# Nanobody variants against the ATP synthase F subunit

The target is the ATP synthase F subunit from Actinomycetes, or possibly one domain of it: MPGTIAAIGELALLDGFRLAGVVIFTGSTDEEIRRAWTALPPDTAIVILTPRSARALEPALTDPLSPMTVVLPA

The starting nanobody, numbered sequentially along the chain: EVQLVESGGGLVQPGRSLTLSCAASGSTISGYNLGWYRQAPGKQRELVAAINDGFTGPADSVKGRFTISRDNAKNSIYLQMNSLRPEDTALYYCARWESWSPGEMYWGQGTQVTVSS

The predicted pose of the binder on its target:
Amino acid sequence: MPGTIAAIGELALLDGFRLAGVVIFTGSTDEEIRRAWTALPPDTAIVILTPRSARALEPALTDPLSPMTVVLPA
Amino acid sequence: EVQLVESGGGLVQPGRSLTLSCAASGSTISGYNLGWYRQAPGKQRELVAAINDGFTGPADSVKGRFTISRDNAKNSIYLQMNSLRPEDTALYYCARWESWSPGEMYWGQGTQVTVSS
């Protein structure tokens, strides 16, 4: 079954994904980004990250149990 | 055992607003993630919005028209739905989870929202 596709980061970089059914978690600080990460439901299949969000989440991205991530180009 | 009860659904005209409520019992919502999913006829259930402790509304809906909120004192979360469209017609479910990794999702029974002229 397809799961949730989420995106975390600055709205300006992610707004275009709204039409594709992506759930956007906006965050502009490291704390906001990390809280969004912890809010992801168990059915999350893919997380789209801005470069800023990928940096804020770097330790978590190496966890083999974490969802698949895709980082937008800088 | 946590129980989630949704309310506030109904038949509304396009362009109008509706507020859904989800009251939790059996457990506090503090310390948990909660959210709203919807399932339209013939489609898969999809996450609409999520919220966690200490952080108000970490995600809007895909369409920017829906806003999630919480009231810890009432042990409830809400979904404010504005500018409703026929394609928002669906059964809306409240859900609770602890984490993306190893977690169970707890579901309410759902409340029907129908947007039609």
């Amino acid at each position: 079954m397809p799961g949730t596709i989420a995106a975390i980061g600055e709205l300006a970089l992610l707004d275009g994904f709204r039409l594709a059914g992506v759930v956007i978690f906006t965050g502009s600080t490291d704390e906001e980004i990390r809280r969004a990460w912890t809010a992801l439901p168990p059915d999350t299949a893919i997380v789209i990250l801005t470069p800023r969000s990928a940096r804020a989440l770097e330790p978590a991205l190496t966890d083999p149990l974490s969802p698949m991530t895709v980082v937008l180009p800088a | 055992e946590v129980q989630l009860v949704e309310s506030g659904g109904g038949l509304v005209q396009p362009g109008r607003s509706l507020t859904l409520s989800c009251a939790a019992s059996g457990s506090t919502i503090s310390g948990y993630n909660l959210g709203w999913y919807r399932q339209a006829p013939g489609k898969q259930r999809e996450l609409v919005a999520a919220i966690n402790d200490g952080f108000t509304g970490p995600a809007d809906s895909v369409k920017g028209r829906f806003t999630i909120s919480r009231d810890n004192a009432k042990n409830s979360i809400y979904l404010q739905m504005n500018s409703l469209r026929p394609e928002d017609t669906a059964l809306y479910y409240c859900a609770r989870w602890e984490s993306w990794s190893p977690g169970e999702m707890y579901w309410g029974q759902g409340t029907q929202v129908t947007v039609s002229s």

All structures and outcomes here are computed predictions, and none has been tested experimentally.

1. The predicted affinity of N33S/N52D is severely compromised relative to the starting design, which remains the parent. In the parent, binder N33 and N52 hydrogen-bond to the backbone of a target helix, at T38 and R35 respectively, and N33 also rests on target A39. The variant cannot be placed reliably on the target, and neither substitution can be blamed alone.

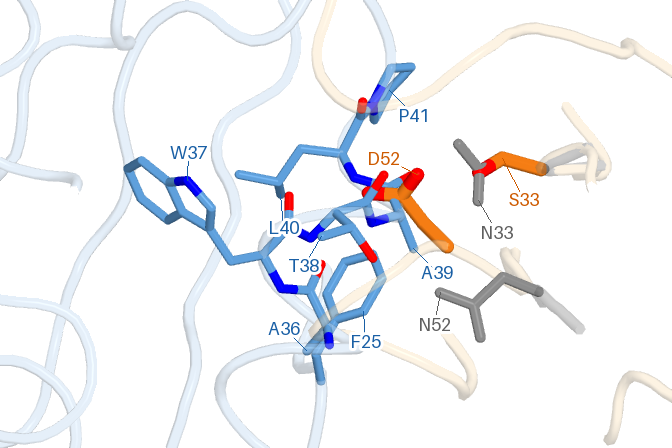
N33S/N52D laid onto the parent's pose, with old side chains in gray, new ones in orange and target residues, including T38 and A39, in blue. Here and below, any dashes link polar atoms that lie close in one sampled model; some don't hold up in repeat predictions, and the text doesn't count them.

2. The computed effect of P58Y on binding is an improvement. Binder P58, in CDR2, only grazes target I24, F25 and T26, whereas Y58 forms a backbone-to-backbone hydrogen bond with I24. Proline lacks a backbone NH, so replacing it probably helps the binder pair with this target strand. Binder D60 also gains a backbone bond with target V22 and contact with L19, and binder F55 reaches target T26. This variant becomes the parent.

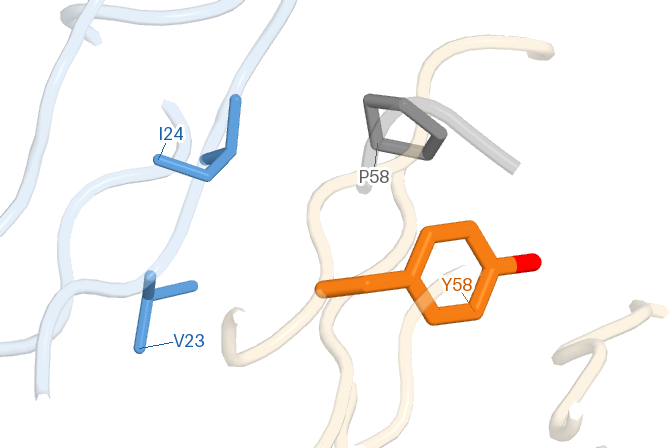
P58Y beside target V23 and I24, with the old binder laid onto the new pose.

3. There is reason to expect that F55V makes binding stronger. Binder F55 spans target F25, T26, E32, R35 and A36, while valine keeps only E32, R35 and A36. Binder D60 gains contact with target I24, so a smaller hydrophobic side chain may let CDR2 settle better against the strand. F55V is carried forward.

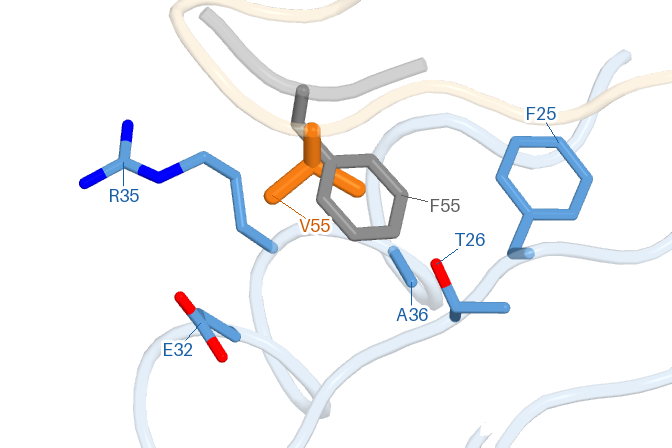
F55V with target F25, T26, E32, R35 and A36.

4. Modelled with the target, N33P/P102D seems no different as a binder, and the parent stays. Binder P33 still touches target A39 but loses the hydrogen bond to T38, suggesting that this bond is dispensable. Binder N52 picks up contact with A39, while position 102 in CDR3 has no stable partner before or after.

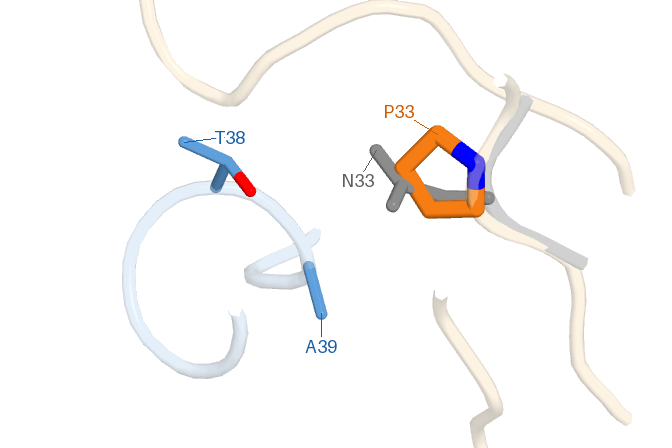
N33P next to target T38 and A39.

5. When W100R is introduced into the parent, predicted binding is essentially unchanged. Binder W100 lies against target loop residues L65, S66 and P67, of which arginine keeps only P67. Binder Y37 also stops packing against target D43. The tryptophan's broad coverage seems to add little, and the parent is retained.

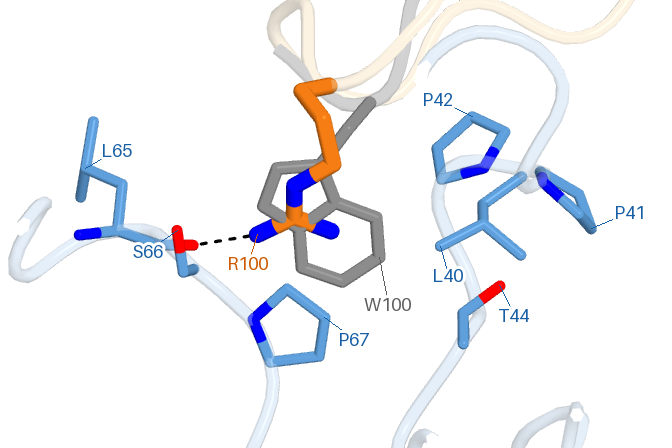
W100R with target residues including L65, S66 and P67.

6. For G57D/S99G, predicted affinity falls sharply. In the parent, binder G57 skims target V23, I24 and F25, and binder S99 brushes target T38, L40 and P42. The variant has no dependable bound pose and is dropped. Aspartate may fit poorly beside that hydrophobic strand, or glycine may loosen CDR3, but these effects cannot be separated here.

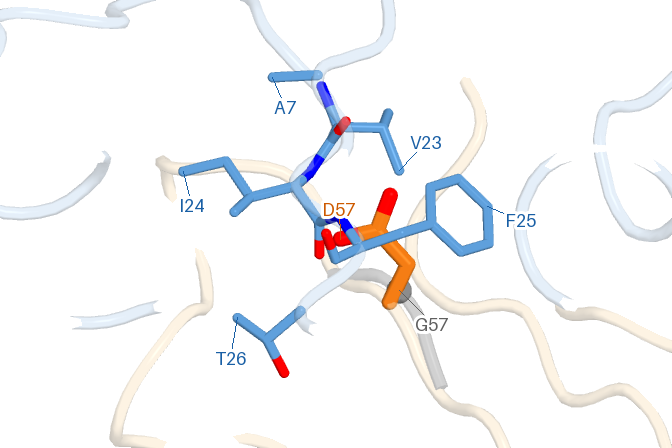
G57D laid onto the parent's pose, near target V23, I24 and F25.

7. Judged against the parent, the predicted effect of W100H is neutral. The histidine gives up contact with target L65, S66 and P67 and finds no lasting replacement, again suggesting that this patch contributes little. The substitution is not kept.

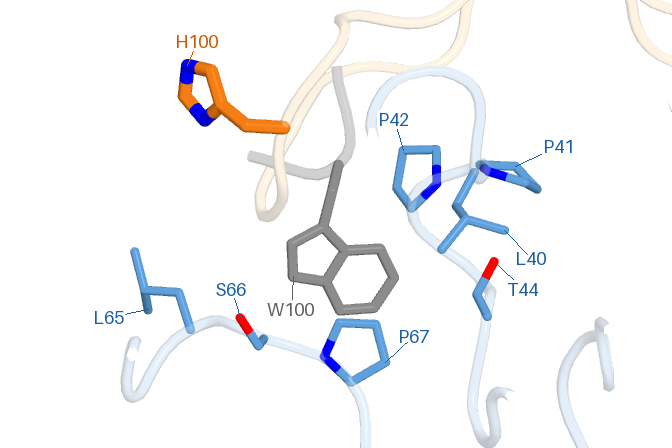
W100H with target L40 to P42 and L65 to P67.

8. N52G/A59V is expected to strengthen binding. By now binder N52 lies only loosely against target R35, T38 and A39, and glycine just grazes A39. Binder A59 hardly reaches target V22 and V23, whereas valine sits against G21, and binder L47 gains contact with target T4. Valine may fill spare room while glycine eases the fit against the helix, though neither is tested alone. Both enter the parent.

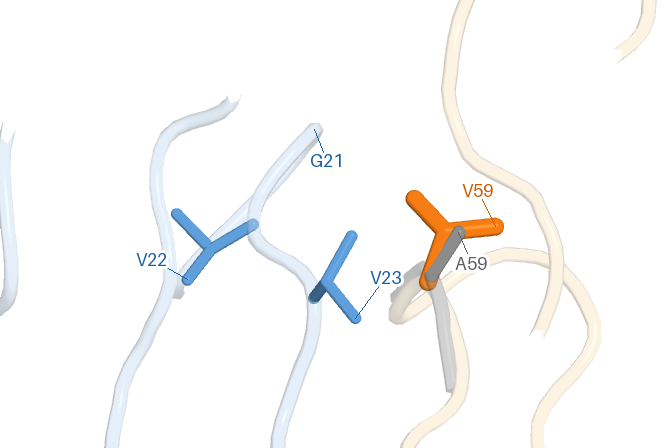
A59V beside target G21, V22 and V23.

9. The modelled V59I variant appears to bind about as well as the parent. The longer isoleucine touches target V23 as well as G21, but the salt bridge between binder K63 and target D15 is lost. The gain and loss may cancel, and valine stays.

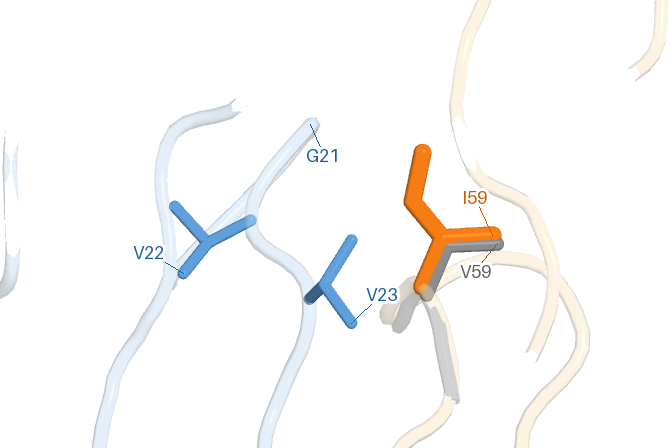
V59I with target G21, V22 and V23.

10. Introducing M105Y leaves computed binding much as it was. Binder M105 contacts target P42, while tyrosine covers P41, P42 and D43 and hydrogen-bonds to both the backbone and side chain of D43. Binder L47 loses contact with target T4. The new polar bonds may merely replace bonds to water, and the parent keeps methionine.

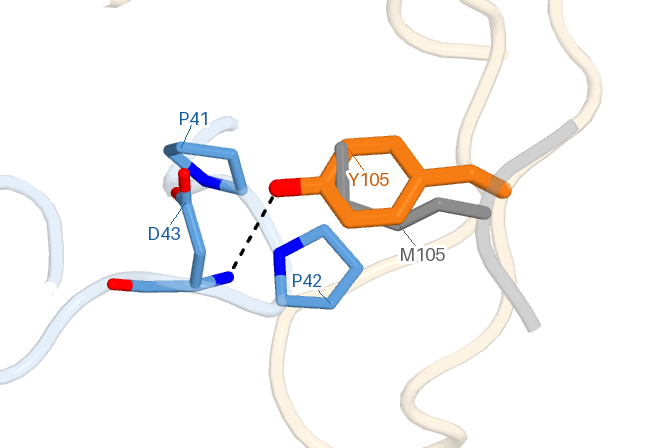
M105Y beside target P41, P42 and D43.

11. The predicted affinity of Y58F/S99H is about unaltered. Binder F58 preserves the backbone bond with target I24, which fits the idea that the main chain matters here and the tyrosine hydroxyl does not. Binder H99, like serine, makes only glancing contact around target L40 and P42. Neither substitution is adopted.

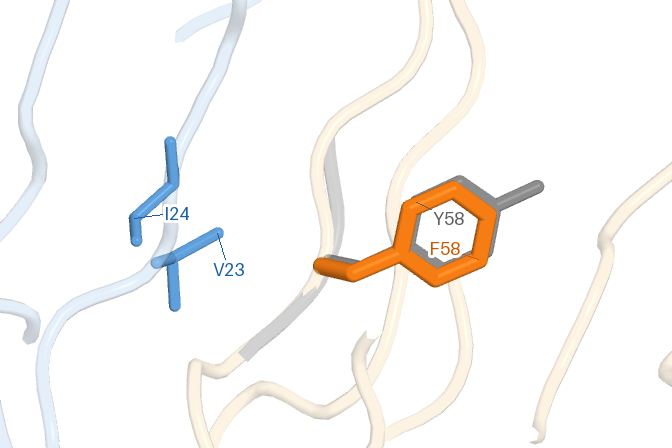
Y58F next to target V23 and I24.

12. The effect of D53I on binding is computed to be neutral. Binder D53 forms a salt bridge and a backbone hydrogen bond with target R35, which isoleucine scarcely touches. Surface charge pairs often yield little net benefit because water competes for them, and that may apply here. The parent is unchanged.

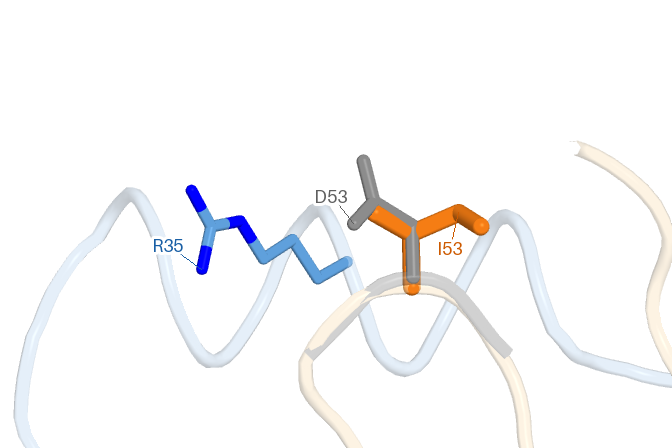
D53I with target R35.

13. There is reason to expect that N33V makes binding far weaker. Binder N33 bonds to the backbone of target T38 and rests on A39, but with valine no reliable complex emerges. Losing the hydrogen bond is an incomplete explanation, since proline was tolerated in an earlier parent. Valine's branched shape may be unsuitable, though the contacts do not settle this. N33 stays.

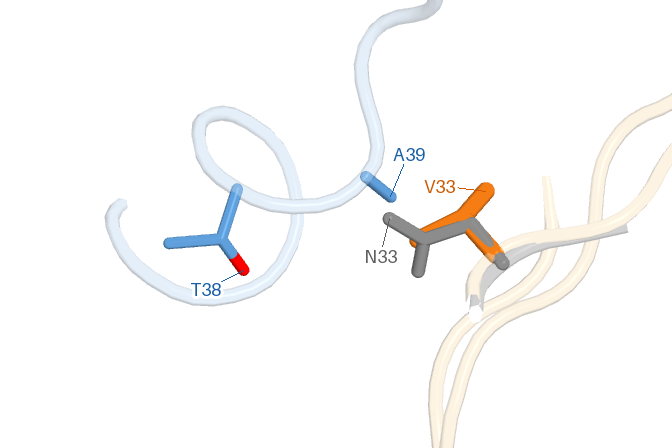
N33V laid onto the parent's pose, beside target T38 and A39.

14. Modelled in the complex, S101L/M105V seems to bind no differently from the parent. Binder S101 lightly touches target P42, while leucine reaches target L65. At binder position 105, valine maintains the contact with P42. Added contact with the L65 loop appears to offer little, and the pair is not carried forward.

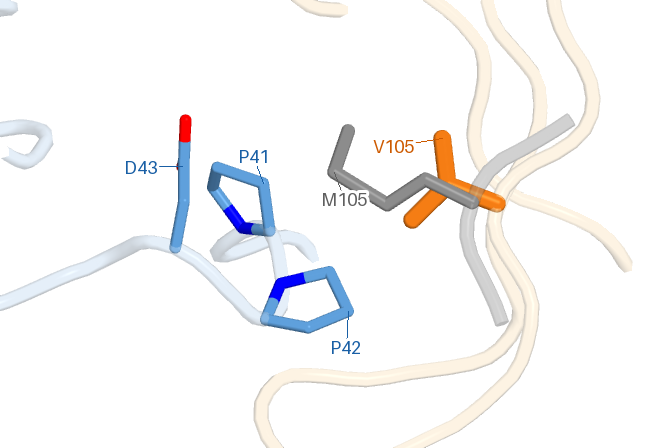
M105V with target P41, P42 and D43.

15. When G52V goes into the parent, predicted binding is greatly weakened. Valine presses on target A39, which glycine only grazed, and binder V59 gains contact with target V23. These gains do not explain the decline. A branched side chain may crowd the helix or restrict the shape of CDR2, and glycine is retained.

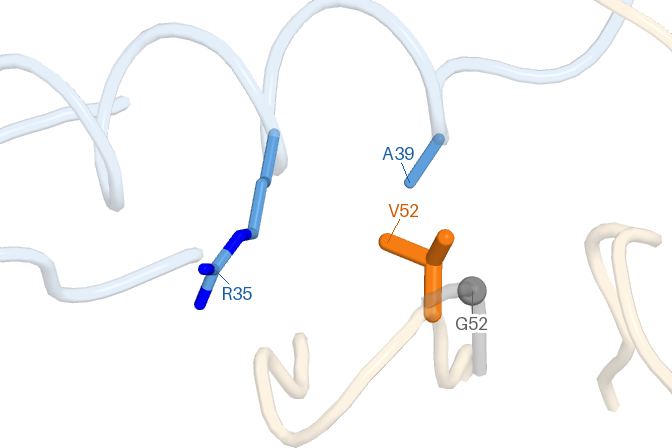
G52V beside target R35 and A39.

16. For W100M, expected affinity is about the same. In this parent, binder W100 contacts target W37, L40, D63 and L65 to P67, and shares a backbone hydrogen bond with L40. Methionine keeps only the packing against W37, L40 and P67. The position appears broadly tolerant, and the parent stands.

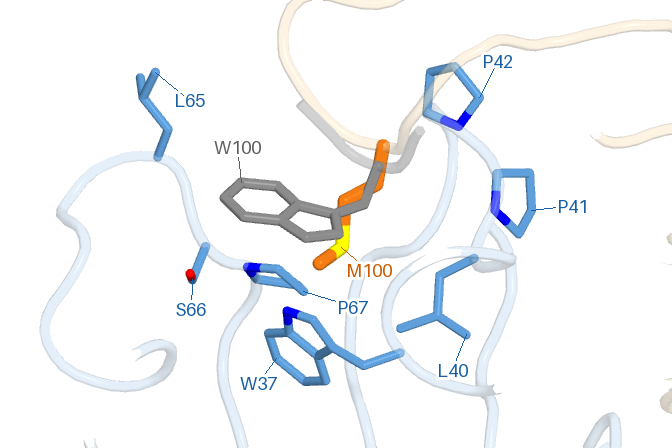
W100M with target residues including W37, L40 and P67.

17. The predicted effect of G57Y on binding is a large reduction. Tyrosine lies against target V23 and F25, which glycine only skimmed, and binder V55 gains contact with F25. However, binder Y37 loses its hydrogen bond and packing with target D43, and binder L47 loses target T4. The bulky ring may lever the framework away from the target. The variant is dropped.

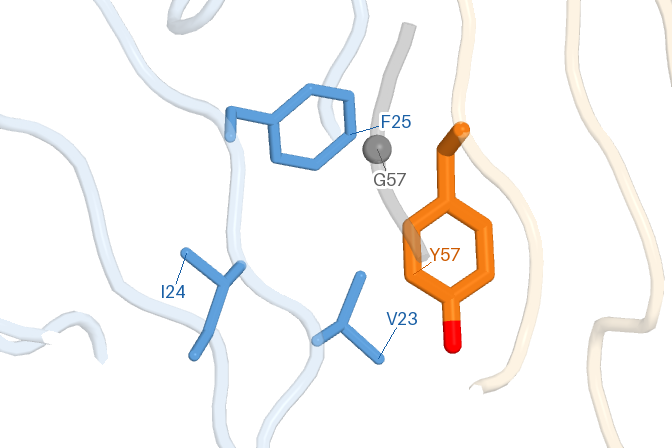
G57Y beside target V23, I24 and F25.

The best design overall carries N52G/F55V/P58Y/A59V and is predicted to bind far better than the start, with a confidently modelled interface: EVQLVESGGGLVQPGRSLTLSCAASGSTISGYNLGWYRQAPGKQRELVAAIGDGVTGYVDSVKGRFTISRDNAKNSIYLQMNSLRPEDTALYYCARWESWSPGEMYWGQGTQVTVSS

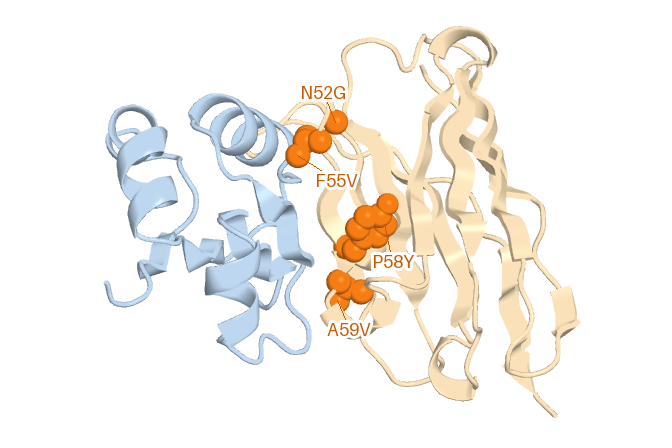
The final complex, with the target in pale blue, the binder in pale orange and the side chains changed from the start as orange spheres.

The predictions favor a binder whose CDR2 lies close along the target from G21 to F25, with backbone hydrogen bonds from binder Y58 to target I24 and from binder D60 to target V22. On the binder, that means tyrosine or phenylalanine at 58, a compact hydrophobic residue at 55, valine or isoleucine at 59, and glycine at 52 and 57. Binder Y37, L47 and W97 meet the target's L40 to D43 loop, although their importance is not tested by substitution.

Binder positions 53, 100 and 105 tolerate quite different side chains, and extra contacts at 105 bring no predicted gain. The substitutions to avoid are proline at 58, valine at 33 or 52, and a bulky residue at 57, with the paired variants also casting doubt on aspartate at 52 or 57. Overall, the predictions favor a close, uncrowded backbone fit over more side-chain contact.